Reading a nanobody interface with dynein light chain

The nanobody covers a mostly helical surface of dynein light chain from flowering plants (Mesangiospermae), where hydrophobic side chains lie beside charged and polar ones. Every structure and binding outcome here is a computed prediction, with no measurement behind it.

Target: MLEGKALIDDTDMPLKMQIQAMASASQALDLYDVLDCKSIAAHIKKDFDTRYGNGWQCVVGSNFGCFFTHTKGSFIYFTLETLNFLIFKGASSPPSSP

Starting nanobody: EVQLLESGGGEVQPGGSLRLSCAASGSSIGGAIMSWYRQAPGKQREWVSTIFGPNVTLYAESVKGRFTISRDNAKNTLYLQMSSLRAEDTAVYYCARLELPRYPGEPATDYWGQGTLVTVKP

Predicted starting complex, target first:
């Protein structure tokens, strides 16, 4: 059951990371027009790259389909106000061990 | 110094209800990220529910629809209303105040209560 203005649809992130995702999205909506989804997505991606290392991706929009591969613990899909937010870290490189 | 004290635990029959309370002192909970966790015997501590921001609530799948987190800022008290209790809900329940760093790399220390035992008889 969700109260307030955000709804998490699906995630495998640790709790603190989920909260950061919603906080970052809320901050982006304070800075950019709701129609400027590219700037919103860029803000969130940059925040996650800085906090959690490079390789994050972000999709923002009112209606989209997606299919993707992500690393464990690095995915969230949620709604805030009228927009859907997808944040994930894709597979980056093969393991370096022999 | 933040202190958290849980109460309201006890024995209950399956299908029953309990309300847990967490009295906070040393800081206001109104702007805080407040959570409930639980630990059953022989298991790792698991997250149950969180309340933050303008009353945003999150729940673990295992408790959705049965548990309700709330807070009373005037009494500086966090609540967990538990209903439709099952044997699998038997655990020590912990109140926590979670800290998020405001900047990347900033250290953050969570605060924990000592727990209250909930036993749901088989």
């Amino acid at each position: 059951m969700l109260e307030g203005k955000a709804l998490i649809d699906d995630t495998d992130m640790p709790l603190k990371m989920q909260i950061q995702a919603m906080a970052s999205a809320s901050q982006a909506l304070d800075l950019y027009d709701v129609l400027d989804c590219k700037s919103i997505a860029a803000h969130i991606k940059k925040d996650f790259d800085t906090r959690y290392g490079n390789g994050w991706q972000c999709v923002v929009g009112s209606n989209f389909g997606c299919f993707f591969t992500h690393t464990k613990g690095s995915f969230i899909y949620f709604t805030l106000e009228t927009l859907n937010f997808l944040i994930f870290k894709g597979a980056s490189s093969p393991p370096s061990s022999p | 110094e933040v202190q958290l004290l849980e109460s309201g635990g006890g024995e209950v029959q399956p299908g029953g209800s309990l309300r847990l309370s967490c009295a906070a002192s040393g800081s206001s909970i109104g702007g805080a990220i407040m959570s409930w966790y639980r630990q059953a015997p022989g298991k790792q501590r698991e997250w149950v529910s969180t309340i933050f921001g303008p009353n945003v609530t999150l729940y673990a799948e295992s408790v959705k629809g049965r548990f309700t987190i709330s807070r009373d800022n005037a009494k500086n008290t966090l609540y967990l209303q538990m209903s439709s209790l099952r044997a699998e809900d038997t655990a020590v329940y912990y109140c926590a105040r979670l800290e998020l760093p405001r900047y990347p790399g900033e250290p953050a220390t969570d605060y924990w209560g000592q727990g209250t035992l909930v036993t749901v008889k088989p």

Numbering is sequential along each chain and follows no antibody scheme. At the start, binder I33, W47 and F52 cover a hydrophobic patch formed by target L15, I19 and M22, while CDR3 reaches target K16, I19, T50 and R51. Edits are always to the binder, and each variant is built on the incumbent, the best design so far.

1. CDR3 takes Y to R at position 103 and A to D at position 108. The tyrosine grazes target R51, and the alanine has no steady partner. Relative to the starting design, this variant is predicted to bind better, and it becomes the incumbent. Binder D108 forms a salt bridge with target K16, while R103 stays peripheral. Binder T50 also meets target I19, and binder P101 meets target Y52. The new charge pair is a plausible cause, though neither edit is tested alone.

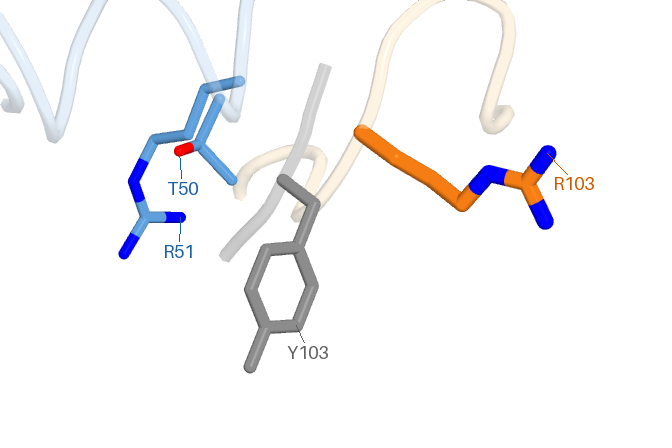
Y to R at position 103 near target T50 and R51, with the old binder overlaid on the new pose, the old side chain gray, the new one orange and target residues blue. In every panel, a dashed line is a polar contact in that particular model; the discussion ignores those that don't recur across predictions.

2. The edits are I to L at position 33 in CDR1 and L to M at position 98 in CDR3, whose old side chains rest on target I19 and K16 respectively. What the pair does, basically, is reduce predicted binding, so the incumbent stays. Both contacts survive, and the methionine adds target I19. The contacts alone do not explain the loss.

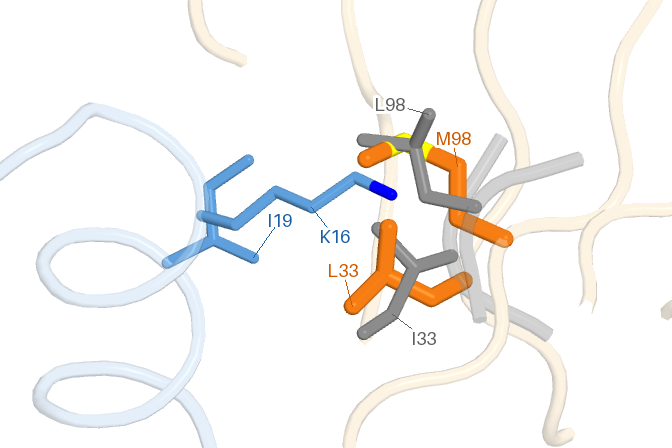
I to L at position 33 and L to M at position 98, with target K16 and I19.

3. CDR3 takes L to D at position 100 and P to D at position 101. The leucine lies against target K16 and Q20; the proline touches target Y52 and has a backbone hydrogen bond to target R51. Weighed against the incumbent, the variant's predicted binding is far worse, and it is dropped. No reliable bound arrangement emerges. Adding adjacent negative charges while removing a rigid proline may unsettle the loop.

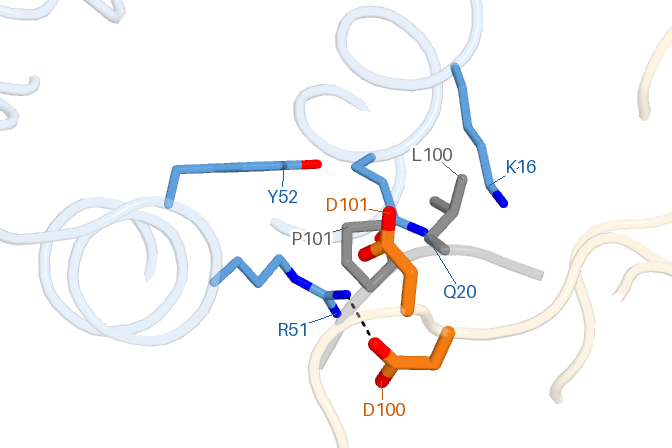
L to D at position 100 and P to D at position 101, with target K16, Q20, R51 and Y52.

4. The edit is P to R at position 54 in CDR2, where proline only brushes target L2 and S26. Following this edit, the modelled complex is far more stable, and the variant becomes the incumbent. The arginine forms salt bridges with target D30 and E81, lies along S26 and L29, and makes backbone hydrogen bonds with G4 and S26. Binder P101 loses target Y52. A long, positive side chain probably pays off by reaching two acids that proline cannot.

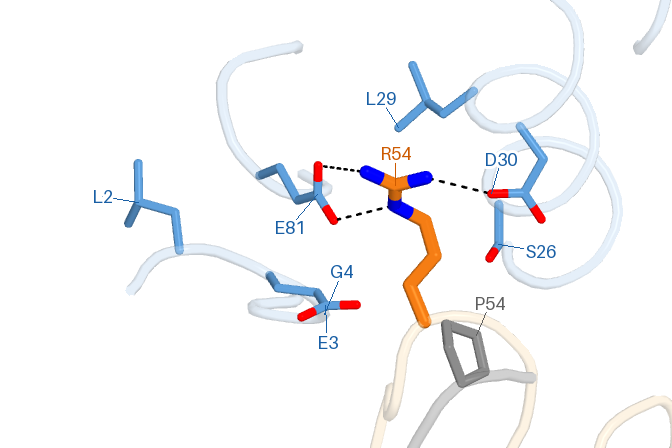
P to R at position 54, with target G4, S26, L29, D30 and E81.

5. Next is L to Y at position 98, a CDR3 residue now in only faint contact with target K16 and I19. Relative to the incumbent, the variant is expected to bind far worse and is set aside. The tyrosine presses against both target residues. More contact need not mean a better fit: the ring may crowd the loop's base.

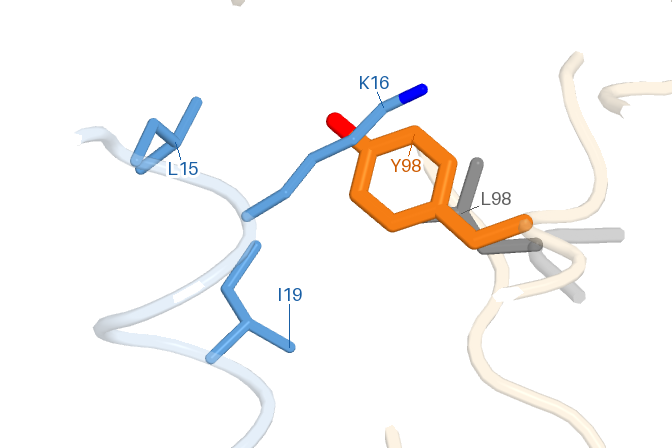
L to Y at position 98, with target L15, K16 and I19.

6. This variant combines V to I at position 56 in CDR2 with D to E at position 110 in CDR3. The valine sits against target G4, and the aspartate pairs with target K16. The edits lower predicted binding and are not kept. The isoleucine adds target M22 and L80, the glutamate retains the salt bridge, and binder L98 settles against target K16. Either larger side chain might introduce strain, but the contacts show no clear cause.

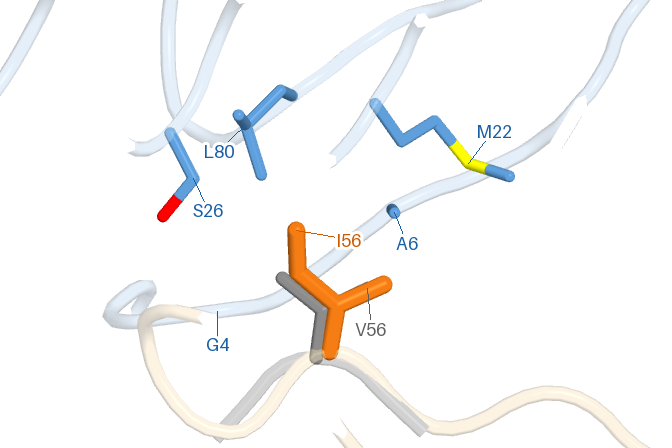
V to I at position 56, with target G4, M22 and L80.

7. The edit is F to Y at position 52 in CDR2, where phenylalanine covers target I19, M22 and A23. Compared with the incumbent, the variant's computed binding is far worse, so phenylalanine stays. The tyrosine loses target I19, and binder R54 loses its hold on target S26 and L29. The added hydroxyl probably suits this hydrophobic patch poorly and displaces the neighbouring part of the loop.

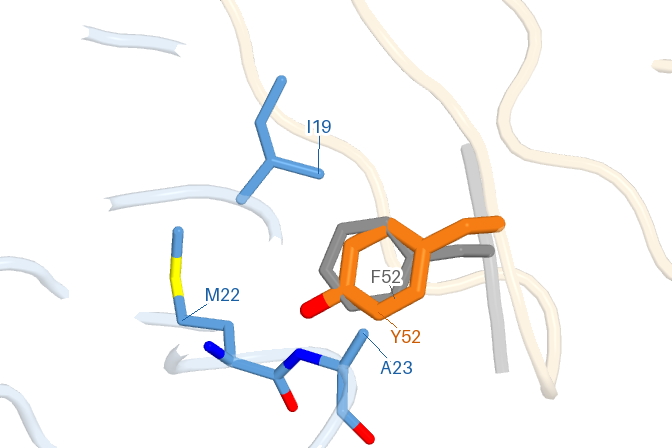
F to Y at position 52, with target I19, M22 and A23.

8. CDR3 takes P to N at position 104, where proline rests against target R51 and Y52. Following this edit, the complex is predicted to be far less stable, and the incumbent stands. The asparagine trades that packing for backbone-to-backbone hydrogen bonds with target T50 and R51, and binder P101 regains target Y52. These gains apparently cannot replace the proline ring's fit and stiffness.

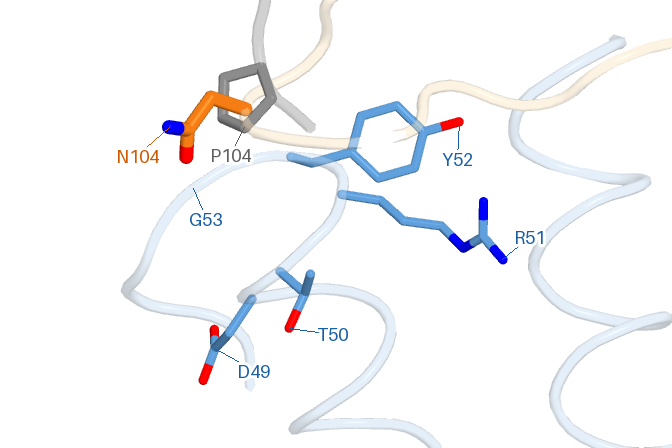
P to N at position 104, with target T50, R51 and Y52.

9. Here L to D at position 100 accompanies D to E at position 108. The leucine touches target K16 and Q20, and the old aspartate pairs with target K16. Relative to the incumbent, the variant is predicted to bind worse and is dropped. Binder D100 hydrogen-bonds to target Q20 and forms a salt bridge with target R51, while binder E108 keeps the lysine pairing. However, binder P101 and P104 lose their contacts around target R51 and Y52, which may outweigh the new bonds.

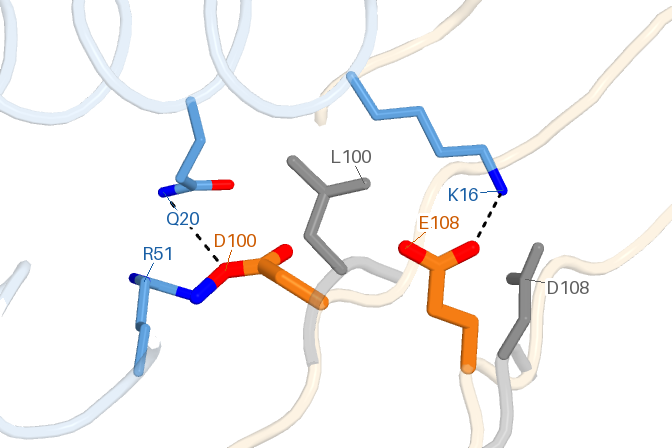
L to D at position 100 and D to E at position 108, with target K16, Q20 and R51.

10. CDR2 takes F to L at position 52 and L to M at position 58. The phenylalanine covers target I19, M22 and A23, and the old leucine touches target M22. What these edits do is boost predicted binding, and both enter the incumbent. Binder L52 keeps target M22 and A23, while binder M58 spans target Q18, I19 and M22. The backbone hydrogen bond to target S26 passes from binder R54 to G53, and the arginine's packing shifts from target E81 to D30. The two new side chains may share the patch more comfortably, though their contributions cannot be separated.

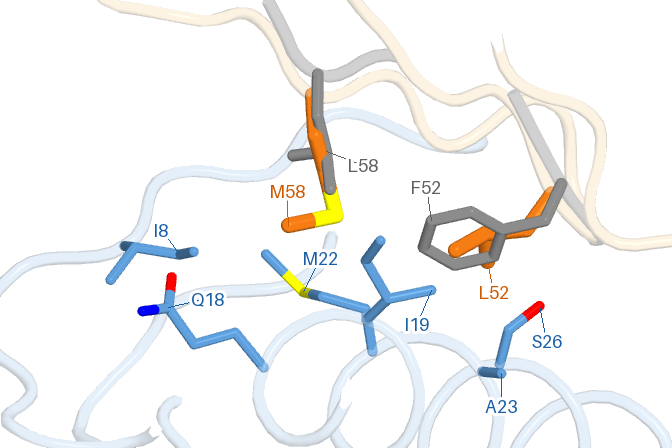
F to L at position 52 and L to M at position 58, with target Q18, I19, M22 and A23.

11. The edits are I to L at position 33 and V to A at position 56. The isoleucine contacts target I19 and A23, and the valine contacts target G4. Set against the incumbent, the variant's modelled binding is worse, so neither is kept. The leucine retains both partners, but the alanine only skims target G4, A6 and L80. Lost packing at 56 or altered branching at 33 could be responsible.

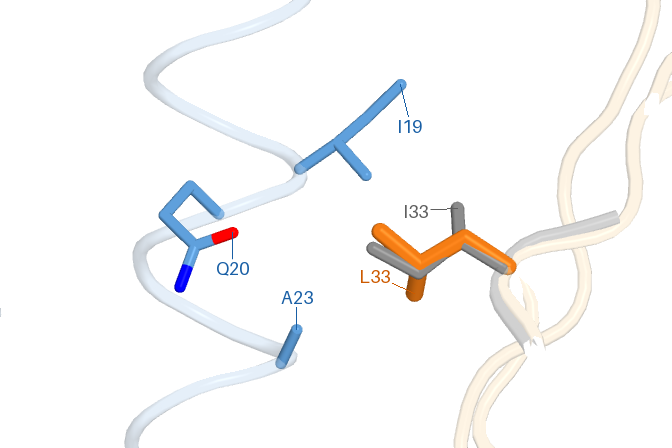
I to L at position 33, with target I19, Q20 and A23.

12. The edit R to P at position 54 restores the starting residue. The arginine lies along target S26 and L29 and pairs with D30 and E81. Following this edit, the modelled complex is less stable, so arginine stays. Proline merely grazes target M1 and S26, and binder G53 and V56 lose their contacts too. This supports the idea that the arginine anchors CDR2.

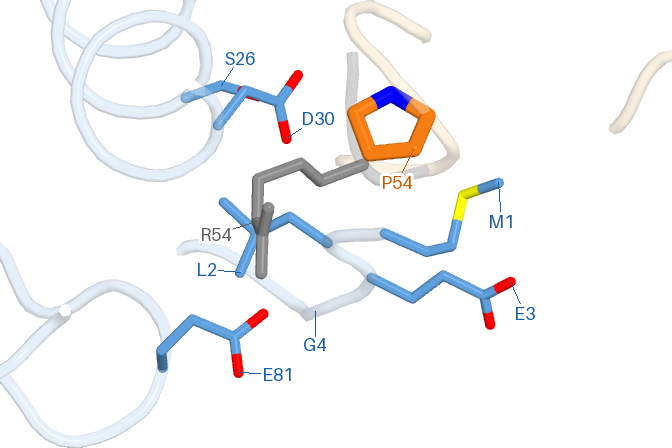
R to P at position 54, with target M1, S26, D30 and E81.

13. CDR1 takes I to W at position 33, where isoleucine sits on target I19 and A23. Relative to the incumbent, the variant is expected to bind far worse and is discarded. The tryptophan touches target K16, I19 and Q20, but binder G53, R54 and L100 lose target S26, L29 and Q20 respectively. Its bulk probably pushes the other two loops out of place.

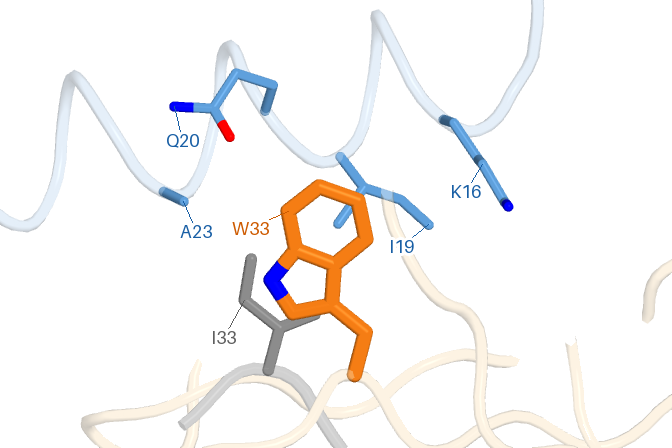
I to W at position 33, with target K16, I19, Q20 and A23.

14. This variant carries N to S at position 55 in CDR2 and R to T at position 102 in CDR3. The asparagine brushes target G4, and the arginine brushes target T50 and R51. What the pair does, basically, is leave predicted binding about as it was, and the incumbent remains. The replacements make the same faint contacts, suggesting that neither side chain carries much load.

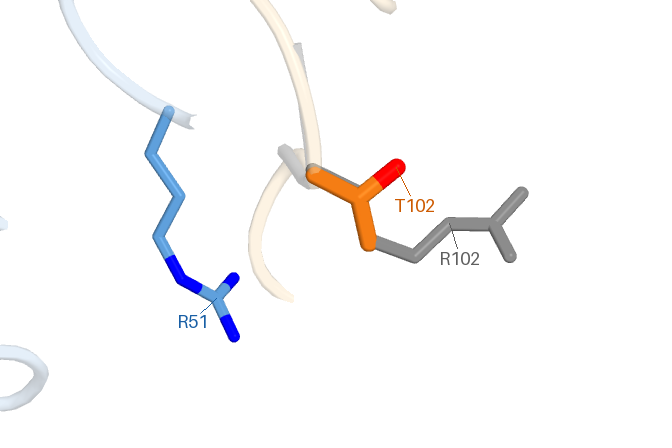
R to T at position 102, with target R51.

15. The edit is T to H at position 57 in CDR2, where threonine scarcely reaches target G4. Weighed against the incumbent, the variant's predicted binding is roughly equivalent, and it is not adopted. The histidine is just as peripheral, which probably explains the tolerance.

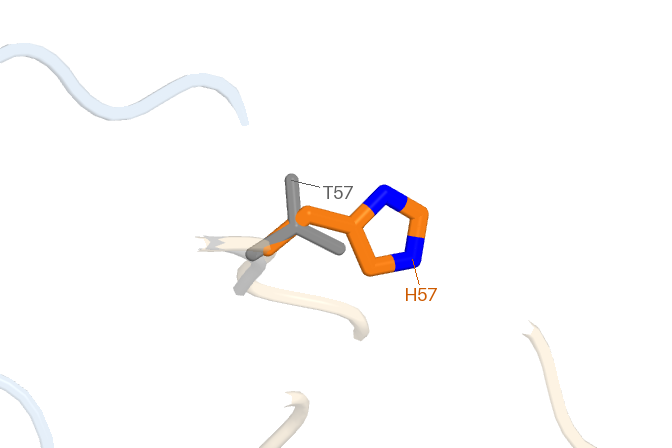
T to H at position 57, with no target residue near enough to draw.

16. The edits are L to Y at position 52 and D to P at position 108. The leucine rests on target M22 and A23, and the aspartate pairs with target K16. Following these edits, the complex is predicted to be far less stable, and both are dropped. The binder cannot be placed with confidence, so new contacts are unknown. Tyrosine may misfit as in variant 7, while proline removes a charge and could distort CDR3.

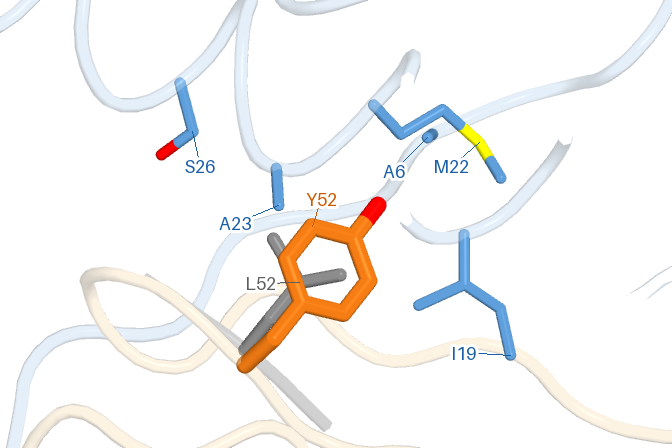
L to Y at position 52, with target I19, M22 and A23.

17. Now L to Y at position 52 comes with R to K at position 54. The leucine contacts target M22 and A23; the arginine engages target S26, L29, D30 and E81. Relative to the incumbent, the variant is predicted to bind far worse and is set aside. The tyrosine keeps only target A23, the lysine touches only target M1, and binder G53, V56 and M58 each lose a contact. CDR2 seems to slip, but with tyrosine present, lysine cannot be judged alone.

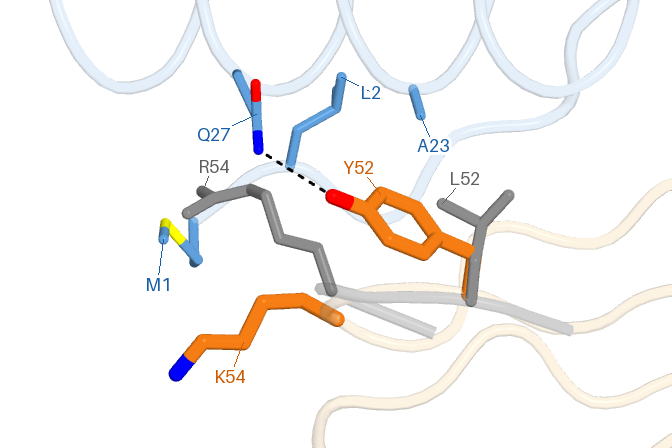
L to Y at position 52 and R to K at position 54 near target M1 and A23, with the old binder overlaid on the new pose.

18. CDR3 takes L to Q at position 100 and R to Q at position 103. The leucine lies against target K16 and Q20, and the arginine skims target T50 and R51. The edits leave predicted binding essentially unchanged, and the incumbent stays. Binder Q100 still touches target Q20 and hydrogen-bonds to the backbone of target K16; binder Q103 remains marginal. Position 100 appears to accept a neutral polar side chain.

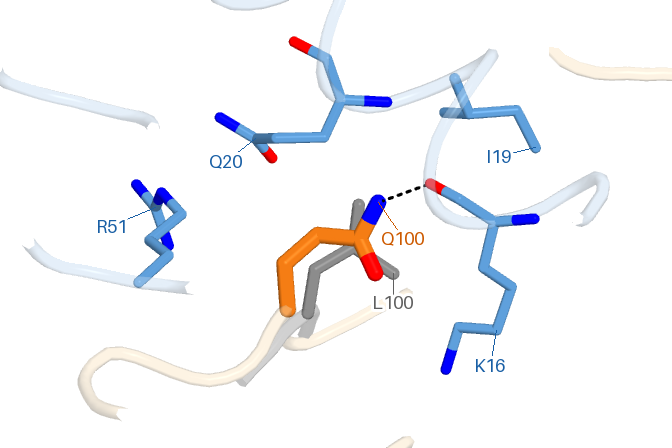
L to Q at position 100, with target K16, I19, Q20 and R51.

The best design is variant 10, predicted to bind far better than the start. It carries the new binder residues L52, R54, M58, R103 and D108, and its interface is modelled with confidence.

Final nanobody: EVQLLESGGGEVQPGGSLRLSCAASGSSIGGAIMSWYRQAPGKQREWVSTILGRNVTMYAESVKGRFTISRDNAKNTLYLQMSSLRAEDTAVYYCARLELPRRPGEPDTDYWGQGTLVTVKP

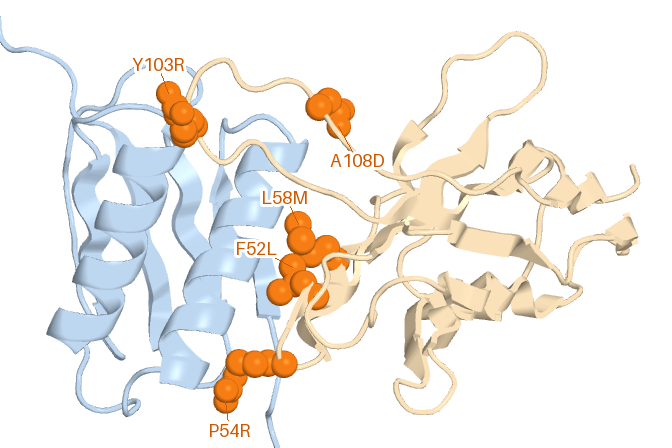
The final complex, with the target pale blue, the binder pale orange and side chains that differ from the start as orange spheres.

The predictions favor a hydrophobic centre with charge pairs on either side. Moderately sized binder side chains, I33, L52 and M58, cover target I19, M22 and A23, supported by binder W47 on target L15, binder T50 on target I19 and binder V56 on target G4. On one side, binder R54 reaches target D30 and E81, the clearest gain from a single edit, while the backbone of binder G53 bonds to target S26. On the other, binder D108 and D110 pair with target K16, and binder prolines 101 and 104 hold CDR3 against target R51 and Y52.

The predictions disfavor tyrosine at binder positions 52 and 98, tryptophan at 33, proline at 54 and asparagine at 104. Position 100 seems suited to leucine or glutamine, whereas both variants with aspartate there fare poorly, each alongside another edit. Positions 55, 57, 102 and 103 tolerate the replacements tried. Above all, an added contact is unlikely to improve predicted binding if it costs neighbouring residues theirs.